# Antibody Fv substitutions against a YgiT-type zinc finger protein

The target is a YgiT-type zinc finger protein from Cyanophyceae.

Target sequence: MLPIDKCVVCNGNLLETNVTEIIKGGGNTATLKVKALVCQNCGERFYHADTIRRFETIKLKLEKQETQDLIPVGQSFEVA

Starting Fv, with VH and VL each numbered sequentially: VH: EVQLQQSGPVLVKPGASVKISCKASGYTFTILAIHWVRQSNGKSLEWIGRILPVIGRTSYKHNFKDKASLTVDKSSSTAYMELHSLTSEDSAVYYCARIAESYWGQGTTLTVSS VL: QAVVTQESALTTSPGETVTLTCRSSTGAVITGHGANWVQEKPDHLFTGLIAGTSNRRPGVPARFSGSLIGDKAALTITGAQTEDEAIYFCALFIKKGLVFGGGTKLTVL

Co-folded model of the target and the binder:
């Protein structure tokens, strides 16, 4: 349950900002921009509950190979 | 009642890898970072790194970037630390901790002996 | 590289007030350094006491308090007891990492 006004790790100041996060599952990688509270002292990131639920939903979609609603942004390769 | 239960002591030869587990109970696993710390012979404590379980984001102290690999399994509420290319200097007691709440695991003794 | 410094040893008596300090080589300790205090007893038994400079962990006796004193973080034991004999480590968040002090051996005679 958030809100918080101080970092629970170090008691530093938090700044709400957009960050890019990476979710992996099912051999796929998805990126998304989300709002996070970022501690200006220790760098810890905190998310609202609905953002956490969004991460979990995306991970399940990746694990099930349900990627047709996602926008391809590039390729990755395994070196033989 | 927060609990961090670590895997048991390990004896390995130089060059080996080992994976130490840290199972969390009594709180929401995904919200706060799990830190890893070691205590070498003599008393010194060294921060190894941390992992944010919700997305698996890691941060390492520079000298441990090639030594340690941190992962989580959210379905079992378990954090893992894998240590690579072990030498006798890696013999220590290794702890997982929720620093924000000052809860510590019981420690895992690692002995690297030729 | 940042160094966190603690007294090597302190001696007190039951009922006395004793203060342990935690200093940073990078400058004054502030609230944002998130001072953590941990008690170590034999055999490698770690008990967390204080997080975030002054936030006592639930179940920790009220005689333990954390604060800033001057340019240092401090752990104060008001009315020390014989079971408080232990090694006390502090840790500070510095440059997005955690730096531990060398520990203070507290003797209660």
């Amino acid at each position: 349950m958030l809100p918080i006004d101080k970092c629970v790790v170090c008691n530093g100041n938090l700044l709400e900002t957009n960050v890019t996060e990476i979710i992996k599952g099912g051999g796929n990688t998805a990126t998304l921009k989300v709002k996070a509270l970022v501690c200006q002292n220790c760098g810890e990131r905190f998310y609202h509950a609905d953002t956490i639920r969004r991460f979990e939903t995306i991970k399940l979609k990746l694990e099930k190979q349900e990627t047709q609603d996602l926008i391809p942004v590039g390729q990755s390769f395994e070196v033989a | 009642e927060v609990q961090l239960q670590q895997s048991g002591p390990v004896l390995v030869k130089p060059g080996a890898s080992v994976k130490i587990s840290c199972k969390a109970s009594g709180y929401t696993f995904t919200i706060l970072a799990i830190h890893w710390v070691r205590q070498s012979n003599g008393k010194s404590l060294e921060w190894i790194g941390r992992i944010l379980p919700v997305i698996g984001r890691t941060s390492y102290k520079h000298n441990f970037k090639d030594k340690a690999s941190l992962t989580v399994d959210k379905s079992s509420s378990t954090a893992y630390m894998e240590l690579h290319s072990l030498t006798s200097e890696d013999s220590a007691v290794y702890y997982c901790a929720r620093i924000a709440e000052s809860y510590w695991g019981q420690g895992t003794t690692l002995t690297v002996s030729s | 590289q940042a160094v966190v410094t603690q007294e090597s040893a302190l001696t007190t008596s039951p009922g006395e007030t004793v203060t342990l300090t935690c200093r940073s080589s990078t400058g004054a300790v502030i609230t944002g350094h998130g001072a953590n205090w941990v008690q170590e007893k034999p055999d490698h038994l770690f008990t967390g006491l204080i997080a975030g400079t002054s936030n006592r962990r639930p179940g920790v006796p009220a005689r333990f308090s954390g604060s800033l004193i001057g340019d240092k973080a401090a752990l104060t034991i008001t009315g020390a007891q014989t079971e408080d004999e232990a090694i006390y480590f502090c840790a500070l968040f510095i440059k997005k990492g955690l730096v531990f002090g060398g520990g203070t051996k507290l003797t209660v005679l």

Every structure and binding outcome here is a computed prediction, and none is measured.

## VL G32->E

VL G32->E has a neutral predicted effect, so the starting design remains the incumbent, the best design so far. This CDR-L1 glycine hydrogen bonds to target N41 through its backbone. Glutamate could in principle do the same, but the mutant has no reliable pose to confirm it.

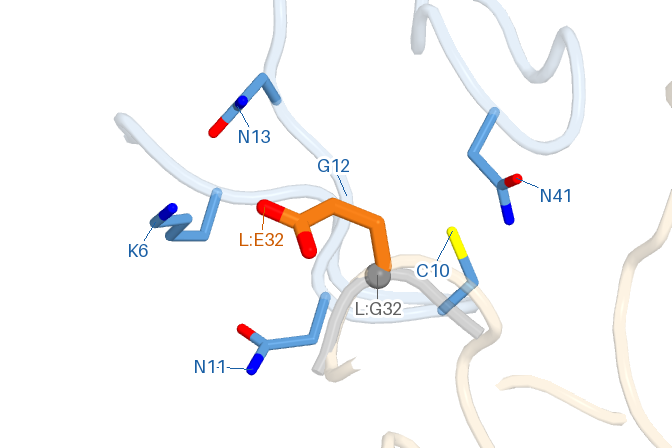
VL G32->E near target C10, N11 and N41, with the old side chain gray, the new one orange and target residues blue. Only one of the repeated predictions is pictured each time, with dashes for its possible hydrogen bonds; the text goes by what most predictions agree on, which may be fewer bonds.

## VH L32->P, VH R57->Q, VL G52->H, VL F93->Y

The predicted effect of these four substitutions is negative. In the incumbent, VH R57 forms a salt bridge with target E21, and VL F93 rests against target V9, C10 and C42. Losing the charge or adding a hydroxyl to the ring could be costly, though the mutant's contacts are uncertain.

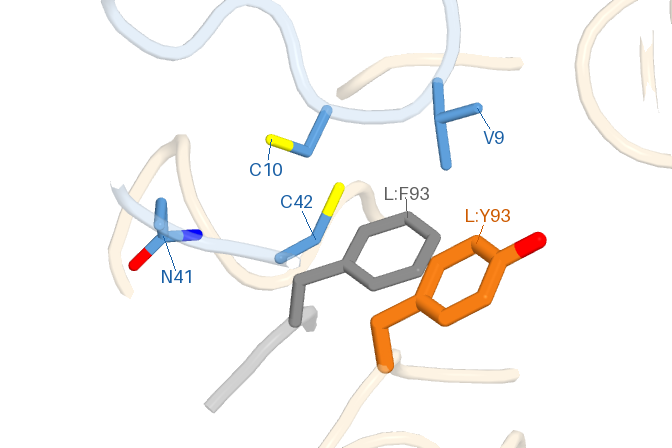
VL F93->Y with target V9, C10, N41 and C42.

## VH L52->M, VH R57->H, VL G32->M, VL G34->I

Together, these substitutions have a negative predicted effect. VH L52 lies against target Y47, and VL G34 shares a backbone hydrogen bond with target C10. Branched isoleucine may hinder that close approach, but it is one change among four in a mutant that cannot be confidently placed.

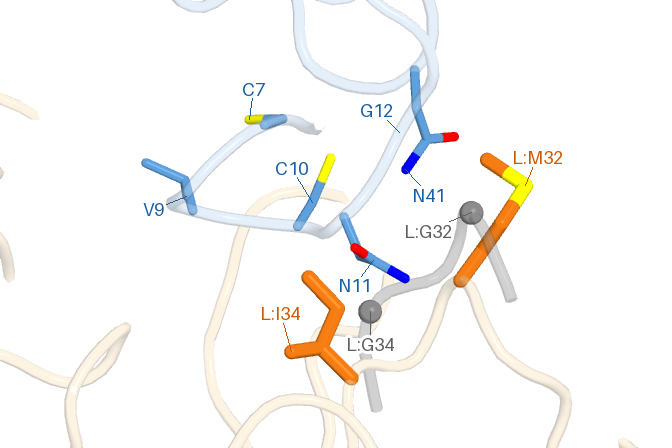
VL G32->M and G34->I near target C10, N11 and N41.

## VL K96->R

For VL K96->R the predicted effect is neutral, and the incumbent stays. The CDR-L3 lysine lies along target C42 and G43. Arginine is also long and positively charged, which may explain the tolerance, although its placement is unresolved.

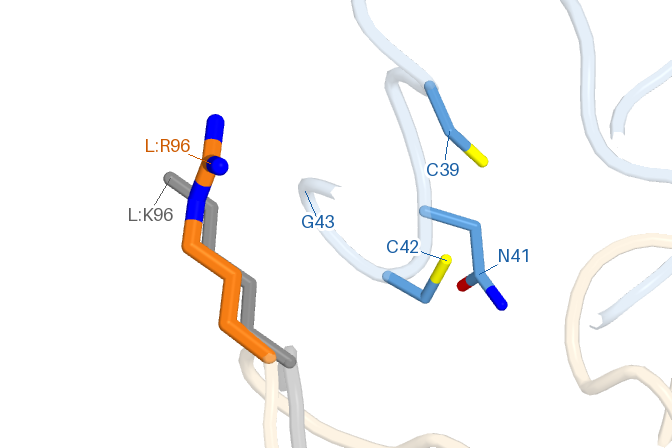
VL K96->R beside target N41, C42 and G43.

## VH R57->S, VL G32->S, VL G34->D, VL G52->Y

This combination's predicted effect is negative. Serine cannot reproduce the VH R57 salt bridge to target E21, and the three VL glycines gain side chains near target N41, C10 and N11. Without a dependable pose, lost charge and crowding both remain possible causes.

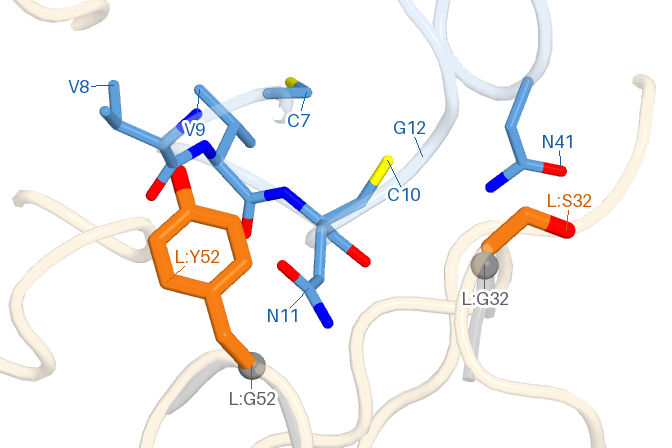
VL G52->Y and G32->S, overlaid on the incumbent's pose, near target C10, N11 and N41.

## VH L32->I

VH L32->I has a negative predicted effect. The CDR-H1 leucine only grazes target V8 and F46, and isoleucine's position is uncertain, so the contacts do not explain the result.

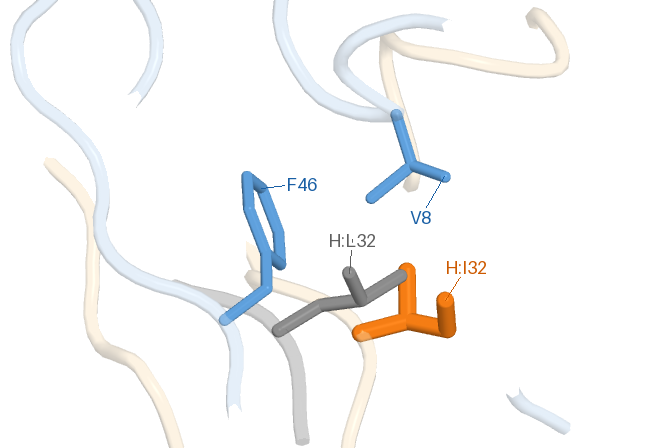
VH L32->I with target V8 and F46.

## VH R50->K

The predicted effect of VH R50->K is negative. This CDR-H2 arginine forms a salt bridge with target E44 and a hydrogen bond to the target C42 backbone. Lysine is not placed reliably, but since it keeps the charge, the reach and multiple donors of arginine probably matter.

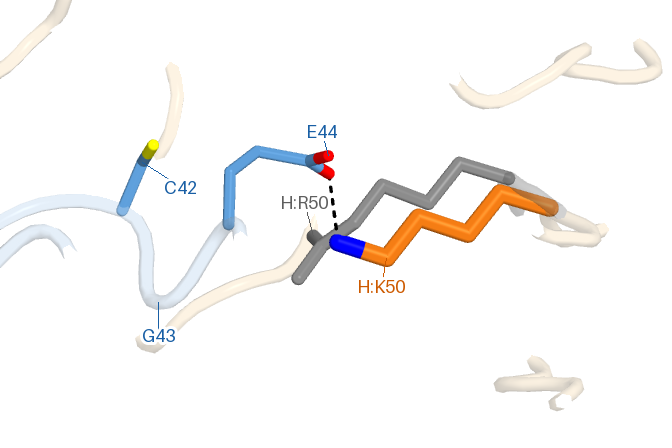
VH R50->K with target C42, G43 and E44.

## VH L32->F, VH A33->S, VL G34->R, VL F93->Y

Made together, these substitutions give a negative predicted effect. The two original VH residues scarcely reach the target, whereas VL G34 and F93 both engage target C10. Larger side chains may crowd that loop, although the mutant's geometry is too uncertain to tell.

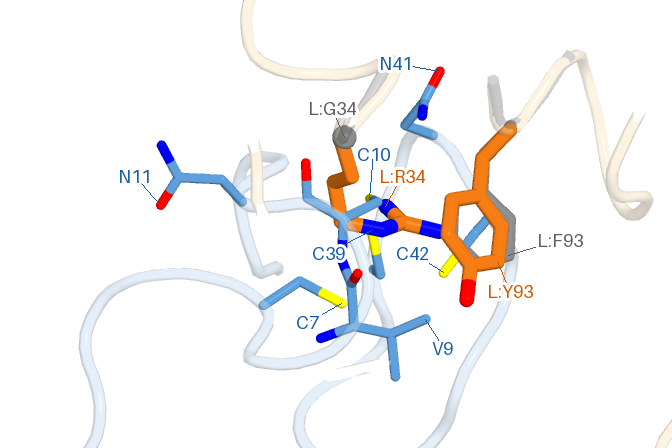
VL G34->R and F93->Y, overlaid on the incumbent's pose, near target V9, C10 and C42.

## VH L52->V, VL K96->N

Pairing VH L52->V with VL K96->N has a negative predicted effect. Shorter side chains may give up the leucine's contact with target Y47 and the lysine's with target C42 and G43. No trustworthy pose shows whether either happens.

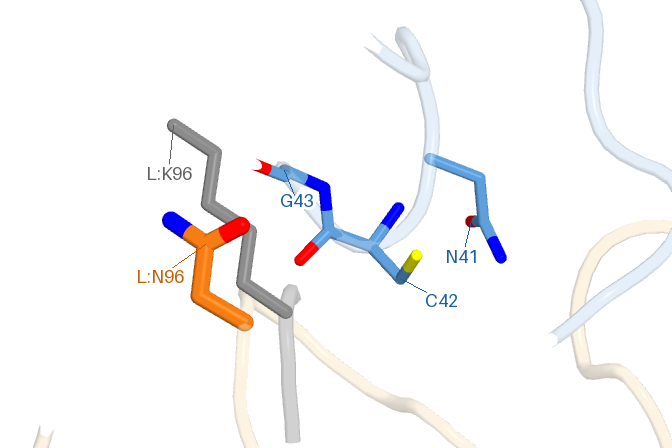
VL K96->N with target N41, C42 and G43.

## VH R57->Y

For VH R57->Y alone, the predicted effect is negative. The CDR-H2 arginine pairs with target E21 and lies against target R45 despite their like charges. Tyrosine's contacts are unresolved, but the result suggests that arginine's interactions outweigh that repulsion.

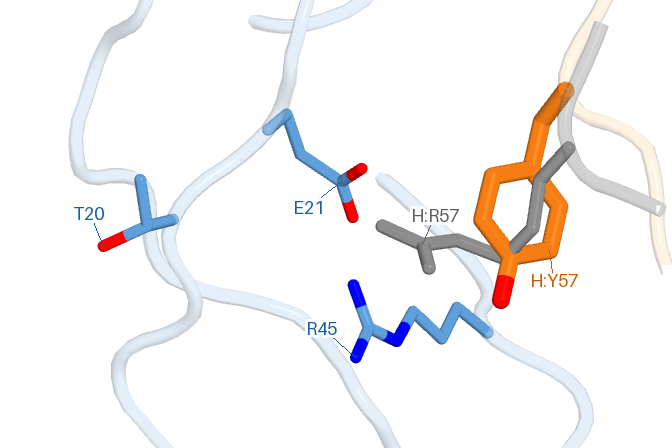
VH R57->Y near target T20, E21 and R45.

## VL G34->R

On its own, VL G34->R has a negative predicted effect. Glycine's small size and flexibility probably allow CDR-L1 to bond to the target C10 backbone. Arginine has no settled pose, but this reading also fits the combinations carrying isoleucine or aspartate here.

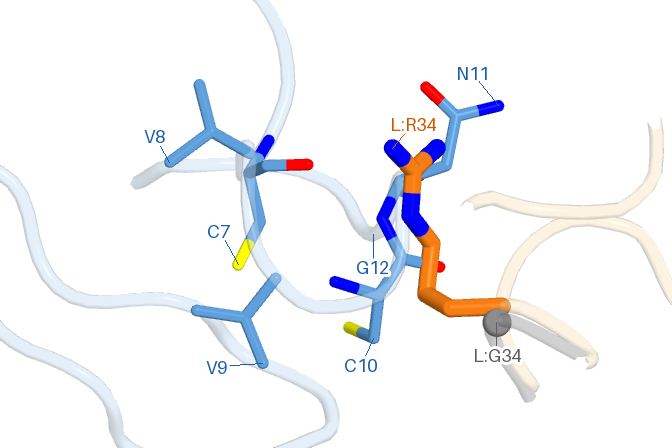
VL G34->R, overlaid on the incumbent's pose, beside target V9, C10 and N11.

## VH A33->S, VH L52->Q, VL T31->D, VL G32->S

The predicted effect of this set is positive, and all four substitutions enter the new incumbent. Where VH A33 only brushes target E44, serine hydrogen bonds to it through both backbone and side chain. VH Q52 trades leucine's contact with target Y47 for packing against target E44 and hydrogen bonds to that residue and the target R45 backbone.

VL D31 packs against and hydrogen bonds to target N11, which threonine hardly reaches, and VL S32 keeps the backbone bond to target N41. Elsewhere, VL K96 gains a backbone bond with target N41, while VH R57 loses its salt bridge to target E21 and VH A100 its contact with target V8. The richer polar network plausibly outweighs those losses, though no single substitution can be credited.

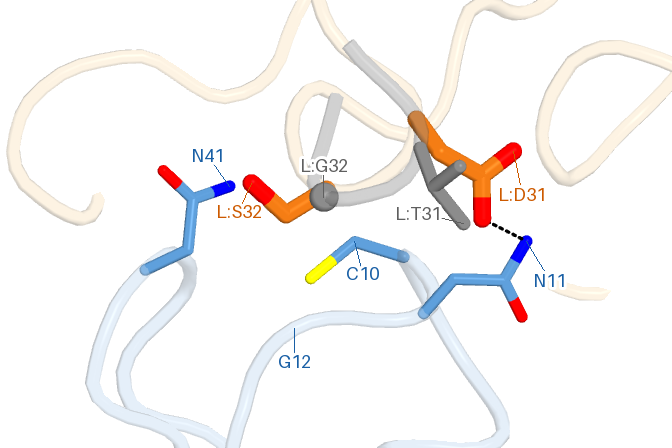
VL G32->S and T31->D with target C10, N11, G12 and N41.

## VL G52->T

VL G52->T has a positive predicted effect and is carried forward. In the incumbent, this CDR-L2 glycine makes a backbone hydrogen bond to target N11. Threonine instead packs against target C10, suggesting that a compact side chain fills spare room beside the loop.

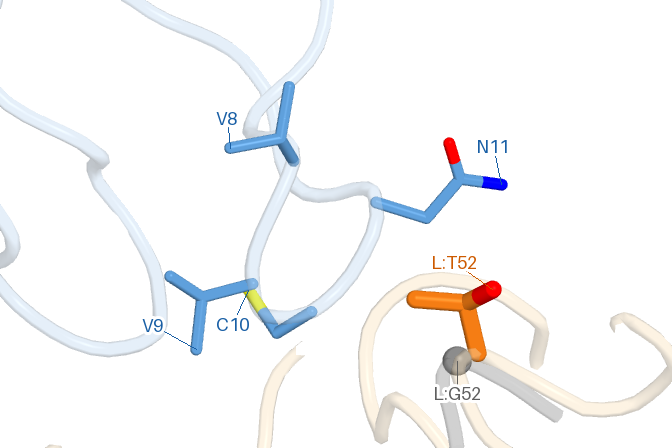
VL G52->T beside target V8, V9, C10 and N11.

## VH R57->D, VL T52->F

This pair has a strongly negative predicted effect. VH R57 now hydrogen bonds to the target G43 backbone and still lies against target R45. Aspartate might attract target R45, but its side chain cannot donate that bond, and phenylalanine may overfill the space VL T52 occupies by target C10. The mutant has no reliable pose, and either change could be responsible.

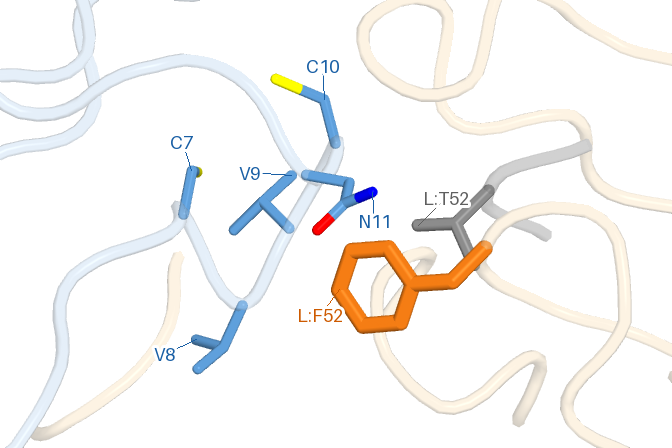
VL T52->F near target V9, C10 and N11.

## VH A100->Y, VL G97->L

With VH A100->Y and VL G97->L, the predicted effect is positive, and both join the incumbent. In CDR-H3, alanine touches target V9, whereas tyrosine lies against target V8. VH R50 gains a hydrogen bond to the target G43 backbone, and VH L32 loses its packing on target V8.

The aromatic ring may cover this hydrophobic patch better. VL position 97 has no persistent target contact before or after, but leucine could help by shaping CDR-L3, so the credit cannot be assigned.

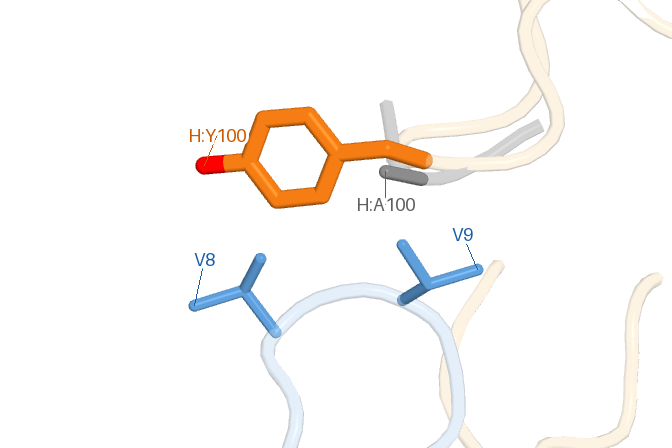
VH A100->Y with target V8 and V9.

## VH S33->A, VH Q52->I, VL D31->T, VL T52->G

The predicted effect of these substitutions is strongly negative. Alanine and isoleucine lack the polar groups that VH S33 and Q52 offer target E44 and R45. Glycine removes the VL T52 side chain, now against target C10 and N11, which VL D31 only skims. The new pose is uncertain, but losing hydrogen bonds and packing together is a likely explanation.

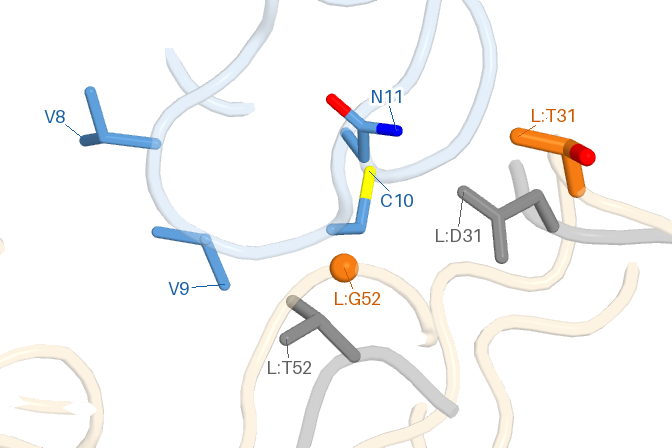
VL T52->G and D31->T near target C10 and N11.

## VH T30->I

VH T30->I has a strongly negative predicted effect. Neither residue at this CDR-H1 position holds a steady target contact. VH Q52 loses its packing on target E44, while VH V54 gains contact with target F55 and VH Y100 with target V9. These shifts do not explain so large a decline.

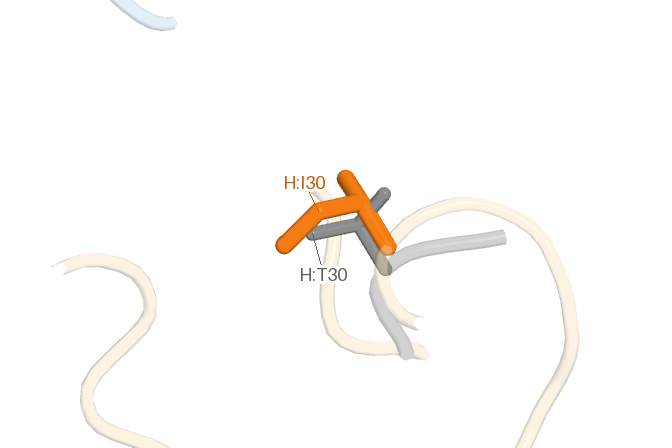
VH T30->I, with no target residue close enough to be drawn.

## VH T30->I, VL K95->S

When VH T30->I comes with VL K95->S, the predicted effect is strongly negative. VL position 95 only grazes target N41 as either residue. VH R50 loses its bond to the target G43 backbone, while VH L32 gains packing on target E44 and VH Y100 on target V9. Given its result alone, VH T30->I is the likelier cause.

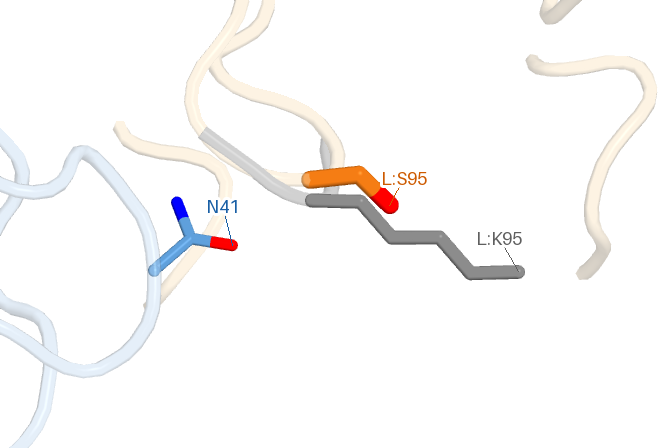
VL K95->S with target N41.

## The resulting design and what this target wants

The best design carries VH A33->S, L52->Q and A100->Y with VL T31->D, G32->S, G52->T and G97->L. Relative to the start, their combined predicted effect is strongly positive, and the interface is modelled with moderate confidence.

Final Fv: VH: EVQLQQSGPVLVKPGASVKISCKASGYTFTILSIHWVRQSNGKSLEWIGRIQPVIGRTSYKHNFKDKASLTVDKSSSTAYMELHSLTSEDSAVYYCARIYESYWGQGTTLTVSS VL: QAVVTQESALTTSPGETVTLTCRSSTGAVIDSHGANWVQEKPDHLFTGLIATTSNRRPGVPARFSGSLIGDKAALTITGAQTEDEAIYFCALFIKKLLVFGGGTKLTVL

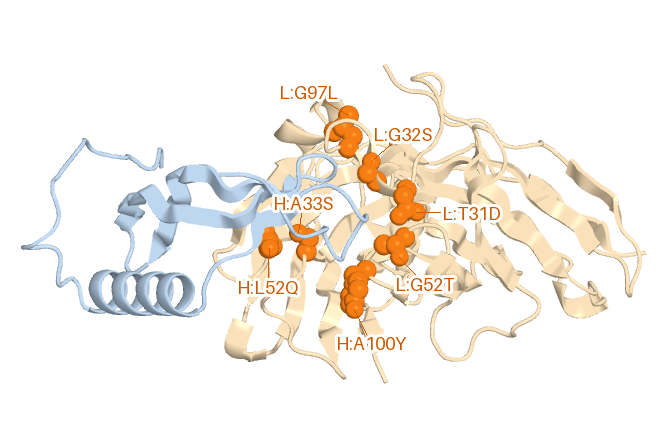
The whole final complex, with the target pale blue, the binder pale orange and side chains that differ from the start as orange spheres.

The predictions favor hydrogen bond donors facing the target stretch from C42 to R45, especially E44: serine at VH 33, glutamine at VH 52 and arginine at VH 50 and 57. Nearby, the backbones of VL S32, F93 and K96 hold target N41, and a long basic side chain suits VL 96.

Around the target loop from V8 to N11, they favor closely fitted packing, with glycine at VL 34, compact threonine at VL 52, and the hydrophobic surfaces of VL F93, VH I99 and VH Y100. VH V54 and I55 cover another largely nonpolar patch, including target I23, Y47, I52 and F55, though neither is tested by substitution.

Single substitutions argue against lysine at VH 50, tyrosine at VH 57, arginine at VL 34 and isoleucine at VH 32. Combinations suggest, less directly, avoiding bulky rings at VL 52, tyrosine at VL 93 and nonpolar residues at VH 52. The predictions also strongly favor threonine over isoleucine at VH 30, even though it makes no lasting contact with the target.